# Tuning a nanobody against a DUF493 domain

The surface this nanobody covers is a stretch of beta strands, bordered by loops and part of a helix, on a DUF493 domain-containing protein from Spirochaetota. It mixes hydrophobic, polar and charged side chains.

Target sequence: MASDKPFGDAAIEFPVAFELRIIYTLASGATLEEDAMRILLASHAQPSRPMALPAPGVKYGRLSIPVTFNDSESMHAAYAALGALPCVKAVM

Starting nanobody: QVQLQESGGGLVQAGGSLRLSCAASGTISNVNSTGWYRQAPGKERELVASILKSGSTLYADSVKGRFTISRDNAKNTVYLQMNSLKPEDTAVYYCAVIDVIYVGGPPIYFYWGQGTQVTVSS

Predicted structure:
């Protein structure tokens, strides 16, 4: 269990359920919701219905996806693939 | 650091009810979700229920319709109402608070309680 990383990757227990959030450019994000769901399902995650979160202005959107991940490798792969989408500014 | 205190466990007859509480103390800066896990003797720990920051809830199939997770933000406390208890629900129940801190990847941090015993007699 012990880890020397400063951000506490010790004690991570899978499966884990949480809200994954994506910050993205609205102008190029017309398919983001569909692309994110495809990536999460391909990673064998268990996503639920995405929810658009309130965002000020007209440039960026915020998408929240409740998700369960079954293991660390799948979770990290999903984050990398989501972050590679052209419209995505951050995956949190 | 965050400390979690579970309470409300005990011995109960089958068909009975218990309400577990998970009270958080200390500094919590970015709670994303709170989950209840349980571990029966000789078995792996399993996820029972989660309540997310948005208020969305998730339940294991074995407890759907019998257990309800809820949150009181003013008290920094998450509850698990367990109704229609069965001997198969006997386990140590653990509360976990999940903190997600983005640093170029999915840094998921769990803060765990010490557990509370639930024993359901037939």
């Amino acid at each position: 269990m012990a880890s020397d990383k400063p951000f506490g990757d010790a004690a991570i227990e899978f499966p884990v359920a949480f809200e994954l959030r994506i910050i993205y450019t609205l102008a190029s994000g017309a398919t983001l919701e569909e692309d994110a769901m495809r990536i999460l399902l391909a990673s064998h995650a268990q996503p639920s219905r995405p929810m658009a979160l309130p965002a000020p202005g007209v440039k960026y959107g915020r998408l929240s996806i409740p998700v369960t991940f079954n293991d660390s490798e799948s979770m990290h792969a999903a984050y990398a693939a989501l972050g590679a989408l052209p419209c995505v500014k951050a995956v949190m | 650091q965050v400390q979690l205190q579970e309470s409300g466990g005990g011995l109960v007859q089958a068909g009975g009810s218990l309400r577990l509480s998970c009270a958080a103390s200390g500094t919590i800066s970015n709670v994303n979700s709170t989950g209840w896990y349980r571990q029966a003797p000789g078995k792996e720990r399993e996820l029972v229920a989660s309540i997310l920051k948005s208020g969305s809830t998730l339940y294991a199939d074995s407890v759907k319709g019998r257990f309800t997770i809820s949150r009181d933000n003013a008290k920094n406390t998450v509850y698990l109402q367990m109704n229609s208890l069965k001997p198969e629900d006997t386990a140590v129940y653990y509360c976990a608070v999940i903190d997600v801190i983005y640093v170029g990847g999915p840094p998921i941090y769990f803060y765990w309680g010490q557990g509370t015993q639930v024993t359901v007699s037939s």

All structures and binding effects here are computed rather than measured, with each design judged by a model's score for its interface. Residues are numbered sequentially along each chain, not by an antibody scheme. Each design is built on the current lead and compared with it. The first lead is the starting nanobody, which the model cannot place reliably on the target.

## Design 1: N32S and S54N

N32S in CDR1 comes with S54N in CDR2, and predicted affinity falls. Both positions stay polar, but without a trustworthy pose before or after, contacts cannot explain the loss.

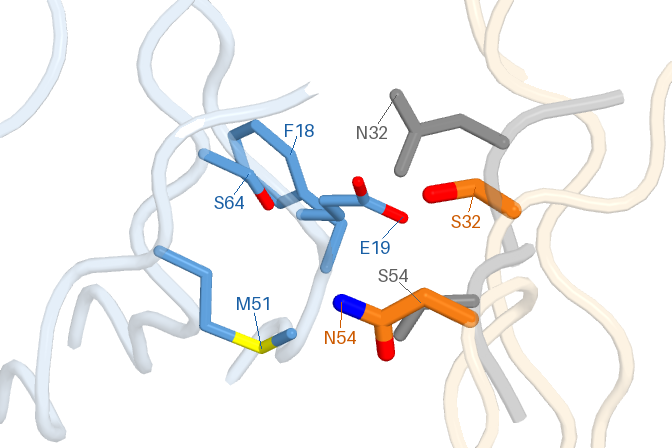
N32S and S54N, with old side chains in gray, new ones in orange, and target F18, E19, M51 and S64 in blue. Only one of the repeated predictions is pictured each time, with dashes for its possible hydrogen bonds; the text goes by what most predictions agree on, which may be fewer bonds.

## Design 2: S56A

S56A removes a hydroxyl from CDR2, and the design is inferior by the score. Its placement remains uncertain, so no particular hydrogen bond can be blamed.

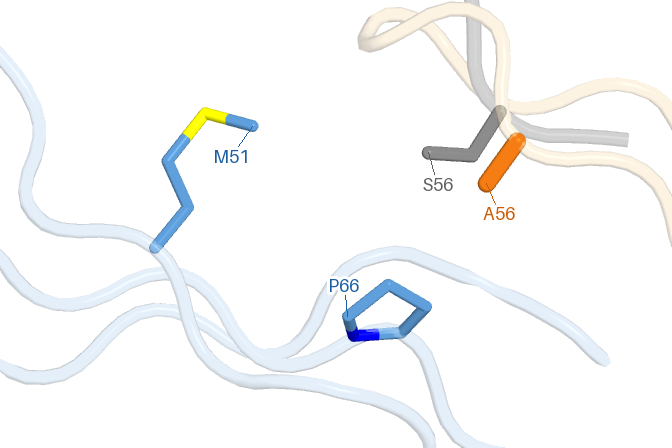
S56A with target M51 and P66.

## Design 3: N32H

With N32H, predicted affinity falls. A larger ring replaces the CDR1 amide, and there is still no dependable pose to interpret.

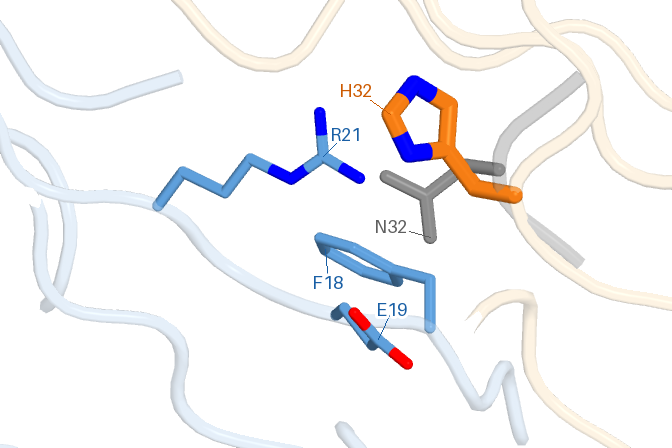
N32H with target F18, E19 and R21.

## Design 4: I98D

I98D puts a negative charge at a hydrophobic CDR3 position and proves inferior by the score. The complex is again too uncertain to show why.

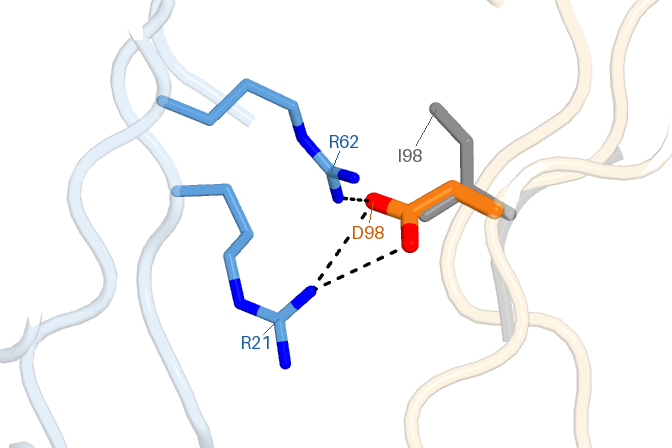
I98D with target R21 and R62, the old binder laid onto the new pose.

## Design 5: L52F

When L52F brings an aromatic ring into CDR2, predicted affinity rises. The nanobody now takes a well-defined position, with F52 resting against target strand residues A17, F18, E19 and P66. A broad, flat ring probably covers this patch better than branched leucine. This design becomes the current lead.

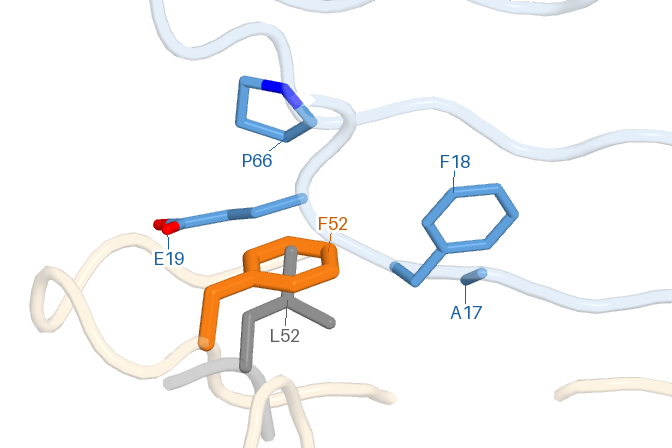
L52F with target A17, F18, E19 and P66.

## Design 6: L58Q

L58Q, also in CDR2, is far superior by the score. Leucine only grazes target S48 and T68. Glutamine hydrogen-bonds to both, lies against target Q46 and bonds to its backbone. An amide can donate and accept hydrogen bonds, which likely suits this polar patch.

The pose also shifts, bringing binder L47 against target P15, binder F52 against target V67, and binder V100 against target F18. Q58 joins F52 in the current lead.

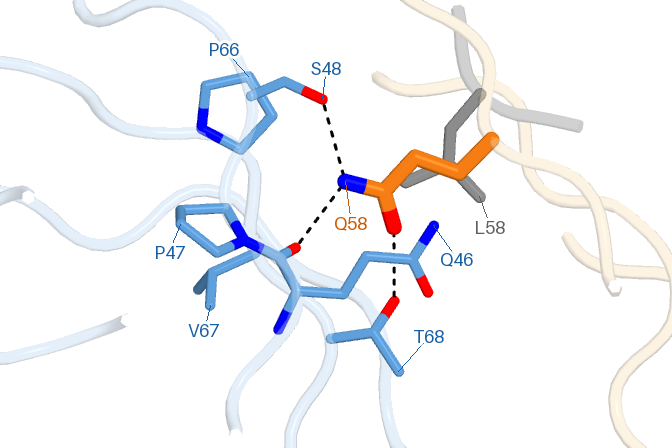
L58Q with target Q46, S48, V67 and T68.

## Design 7: I98V

Shortening a CDR3 side chain through I98V leaves predicted affinity about level. Isoleucine brushes target A17 and F18, whereas valine sits against target V16. One modest hydrophobic contact seems to stand in for another, and the lead keeps I98.

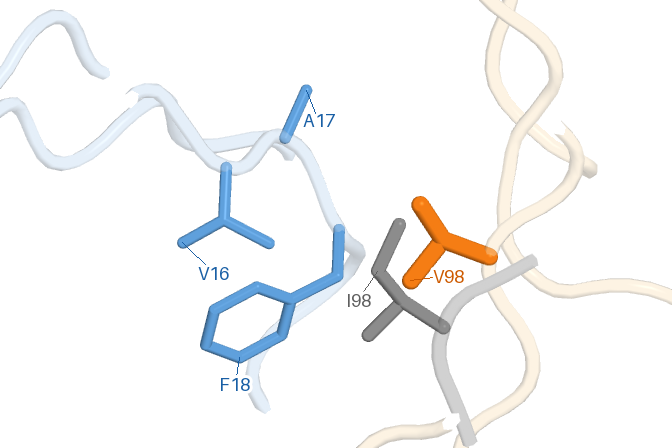
I98V with target V16, A17 and F18.

## Design 8: N32G and F52Y

Combining N32G with F52Y makes predicted affinity fall sharply. In the lead, N32 lies against target F18 and E19 and hydrogen-bonds to the E19 backbone, beside the patch under binder F52. The new design has no reliable pose. Glycine removes the amide, and tyrosine adds a hydroxyl that may be hard to accommodate, so either could be responsible.

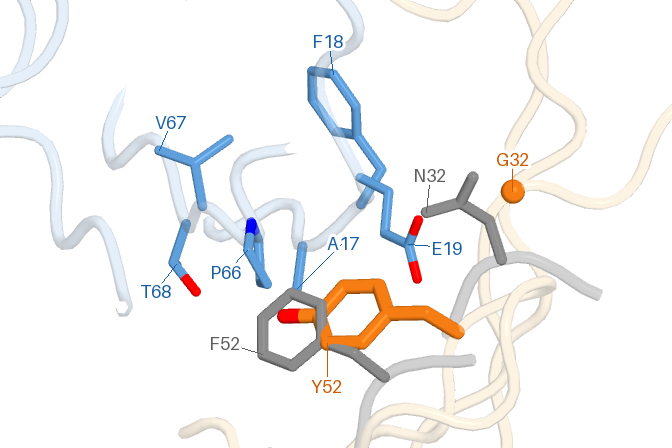
N32G and F52Y with target A17, F18, E19, P66 and V67.

## Design 9: G104H

G104H in CDR3 is about equal to the current lead by the score. Glycine skims target V91 and M92, while histidine finds no lasting partner, and binder F52 loses touch with target V67. These contacts appear to matter little, and the change is not kept.

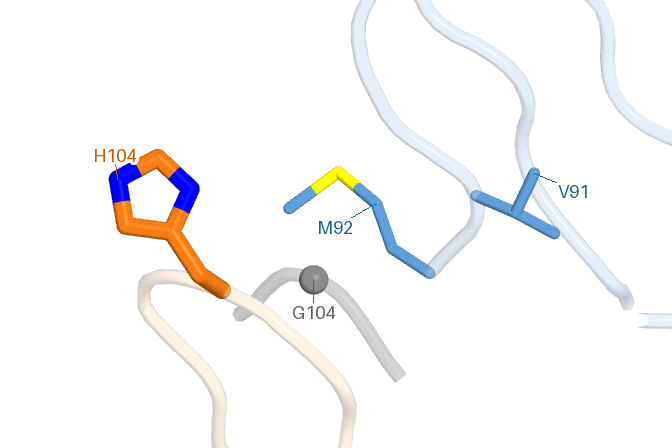
G104H with target V91 and M92.

## Design 10: F52L and Q58F

F52L and Q58F together are far inferior by the score. Leucine retains the contacts of F52 except target V67. F58 rests on target A17, giving up the hydrogen bonds to target Q46, S48 and T68. The pose moves, and a salt bridge between binder R45 and target E13 disappears. The lost polar bonds are a plausible cause, though the two changes cannot be separated here.

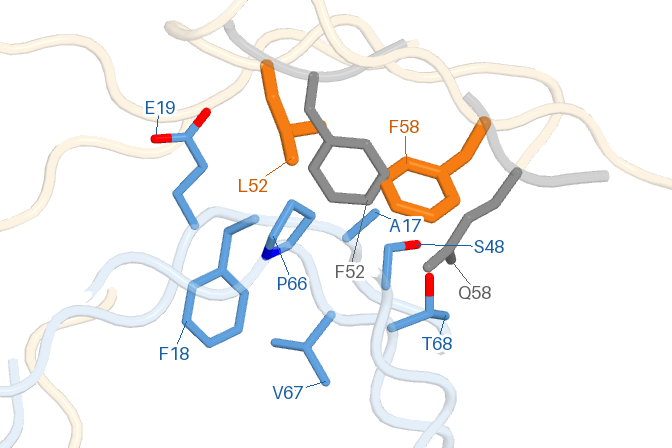
F52L and Q58F with target A17, F18, E19, S48, P66 and T68.

## Design 11: S54K and Y102D

Predicted affinity falls steeply with S54K in CDR2 and Y102D in CDR3. In the lead, S54 hydrogen-bonds to target E19 and touches target M51, while Y102 bonds to the E19 backbone and leans on target R21 and M92. Afterward, the model cannot settle the complex. Lysine may be too long, or aspartate may be repelled by target E19.

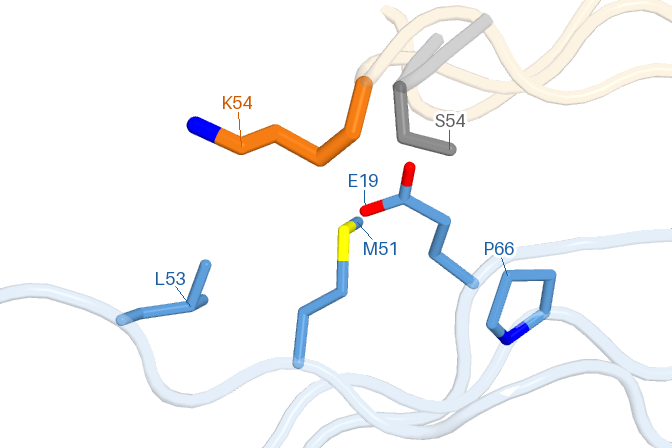
S54K with target E19, M51, L53 and P66.

## Design 12: Q58Y

Q58Y alone is far inferior by the score. Tyrosine makes only glancing contact with target Q46 and T68, and its hydroxyl replaces none of glutamine's hydrogen bonds. The binder shifts, and its V100 leaves target F18. A rigid ring apparently cannot put a polar group where the flexible amide does.

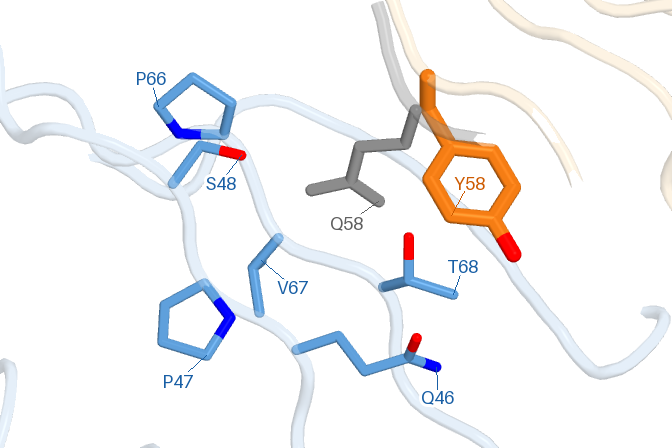
Q58Y with target Q46, S48 and T68.

## Design 13: K53R and G104R

K53R in CDR2 and G104R in CDR3 leave predicted affinity essentially unchanged. Position 53 stays positive near the positive target R21, so any repulsion presumably remains. R104 trades glycine's faint contacts for a hydrogen bond to the backbone of target K89, without net benefit to the pair. Neither change is carried forward.

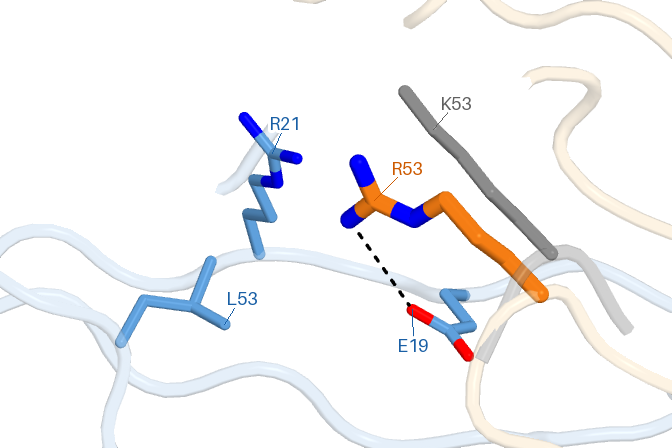
K53R with target E19, R21 and L53.

## Design 14: Y59Q

By the score, Y59Q in CDR2 roughly ties with the current lead. Tyrosine has no persistent target contact, and glutamine only just reaches target Q46. Although next to Q58, this position seems peripheral, and the lead stays as it is.

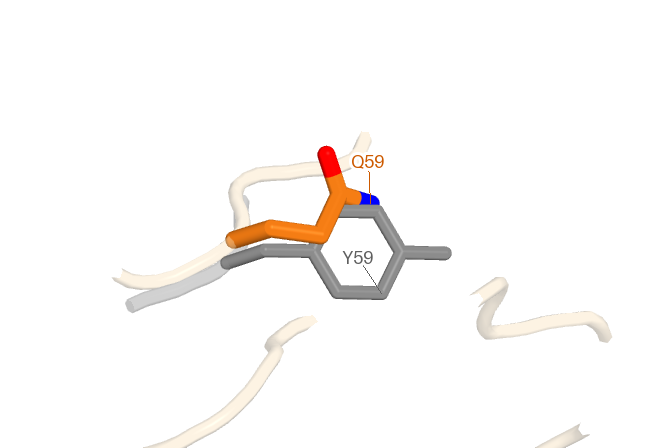
Y59Q, with no target residue close enough to be drawn.

## Design 15: Q58T

Predicted affinity falls with Q58T. Threonine is polar but probably too short, keeping just a light touch on target S48 and none of glutamine's hydrogen bonds. Elsewhere, binder F52 loses target V67, and binder Y102 loses target E19 and R21. Position 58 seems to need reach as well as polarity.

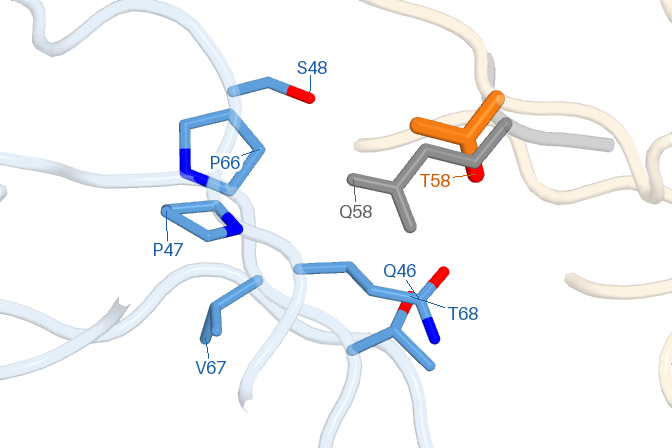
Q58T with target Q46, S48 and T68.

## Design 16: S33Y and G105Y

S33Y in CDR1 and G105Y in CDR3 give a design far inferior by the score. In the lead, S33 hydrogen-bonds to the backbone of target A17, and G105 lightly meets target V91 and M92. With both tyrosines, no credible pose emerges. Crowding at the strand is a reasonable guess, but either ring could be at fault.

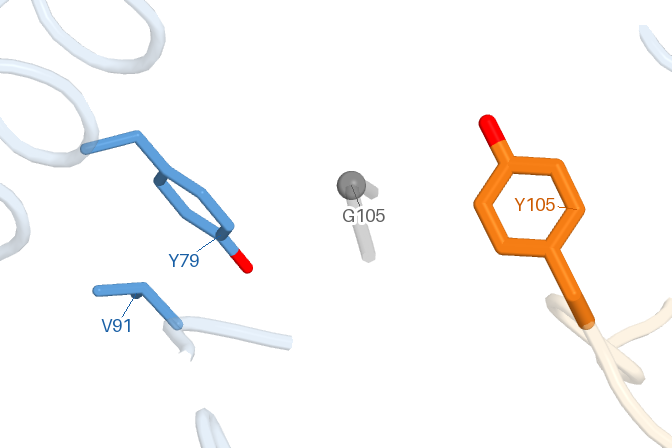
G105Y with target Y79 and V91, the variant laid onto the earlier design's pose.

## Design 17: N32H and S54R

Pairing N32H with S54R brings a large fall in predicted affinity. Histidine preserves asparagine's contacts with target F18 and E19. R54 keeps the backbone hydrogen bond to target E19 and replaces serine's side-chain bond with a salt bridge, but also brings positive charge near target R21. Binder F52 loses its packing against target E19, and binder F110 against target I12.

Repulsion or added bulk may outweigh the salt bridge, a reminder to judge a new charge against all its neighbors.

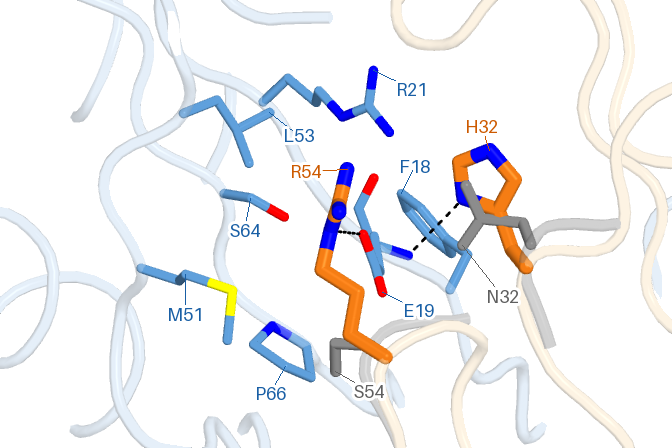
N32H and S54R with target F18, E19, R21 and M51.

## Design 18: G105K and P107I

With G105K and P107I, both in CDR3, predicted affinity rises. K105 gives up glycine's slight contact with target V91 and M92 and has no stable partner. I107 grazes target F7, whereas proline has no steady contact. These direct contacts explain little.

The pose shifts, however, and binder I108 gains packing against target M75. Replacing a glycine and a proline may reshape the loop, though neither change can be credited alone. Binder F52 and Y102 lose the same contacts as with Q58T, suggesting that those contacts are dispensable. Both changes enter the current lead.

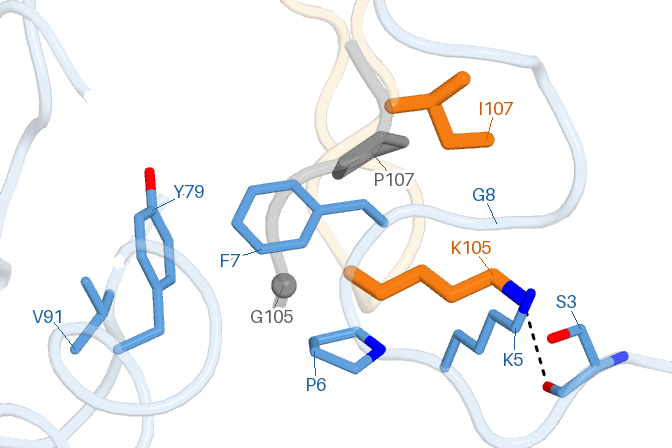
G105K and P107I with target F7, Y79 and V91.

## Design 19: N32L

N32L is far inferior by the score. Asparagine fits against target F18 and E19 and bonds to the E19 backbone, whereas with leucine the nanobody has no convincing placement. Leucine is similar in size but its side chain cannot hydrogen-bond, which suggests that the amide matters. The change is dropped.

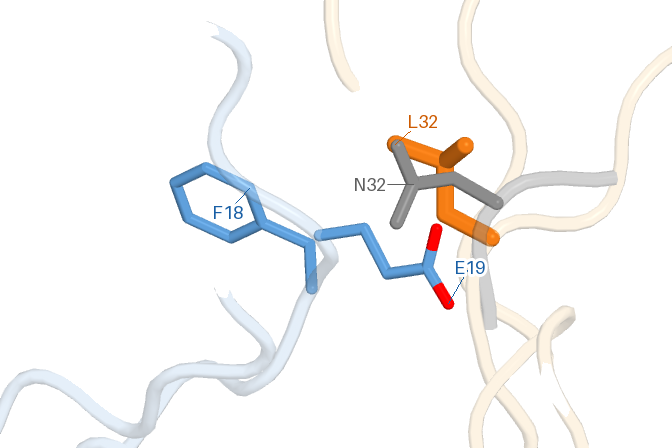
N32L with target F18 and E19.

## The final design

The best design overall is design 18, carrying L52F, L58Q, G105K and P107I. It is far superior to the start by the score, and its interface is predicted with confidence.

Final sequence: QVQLQESGGGLVQAGGSLRLSCAASGTISNVNSTGWYRQAPGKERELVASIFKSGSTQYADSVKGRFTISRDNAKNTVYLQMNSLKPEDTAVYYCAVIDVIYVGKPIIYFYWGQGTQVTVSS

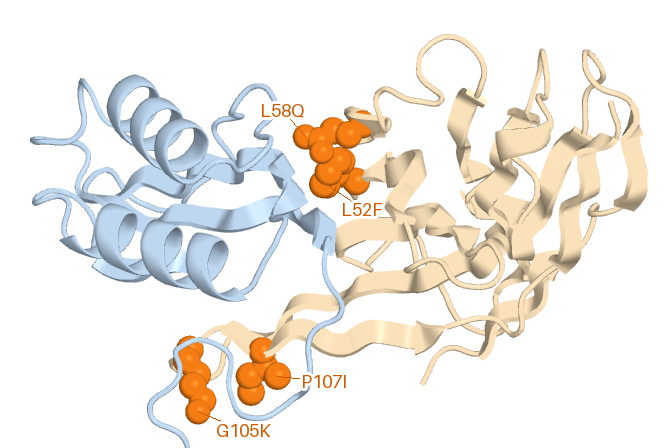
The whole final complex, with the target pale blue, the binder pale orange and side chains that differ from the start as orange spheres.

## What this target wants from a binder

The predictions favor two anchors in CDR2. Phenylalanine at 52 spreads over target A17, F18, E19 and P66, and glutamine at 58 reaches the polar patch of target Q46, S48 and T68. They also favor keeping the compact polar residues N32, S33 and S54, which hydrogen-bond along the target strand at A17 and E19, although the evidence for 33 and 54 comes only from paired changes.

In the modelled complex, CDR3 supplies hydrophobic cover: V100 on target F18, Y102 on target M92, P106 on target Y79, I108 among target F7, I12, F18 and M75, and F110 over target I12, E13 and V16. K105 and I107 are favored as a pair, perhaps indirectly. From the framework, Y37 and L47 meet target P15, and W112 meets target E13.

The predictions argue against hydrophobic, aromatic or short side chains at 58, and against replacing N32. Bulk at 33, long positive side chains at 54 and aspartate at 102 are also suspect. Positions 59 and 104, and conservative changes at 53 and 98, appear tolerant but offer no predicted gain.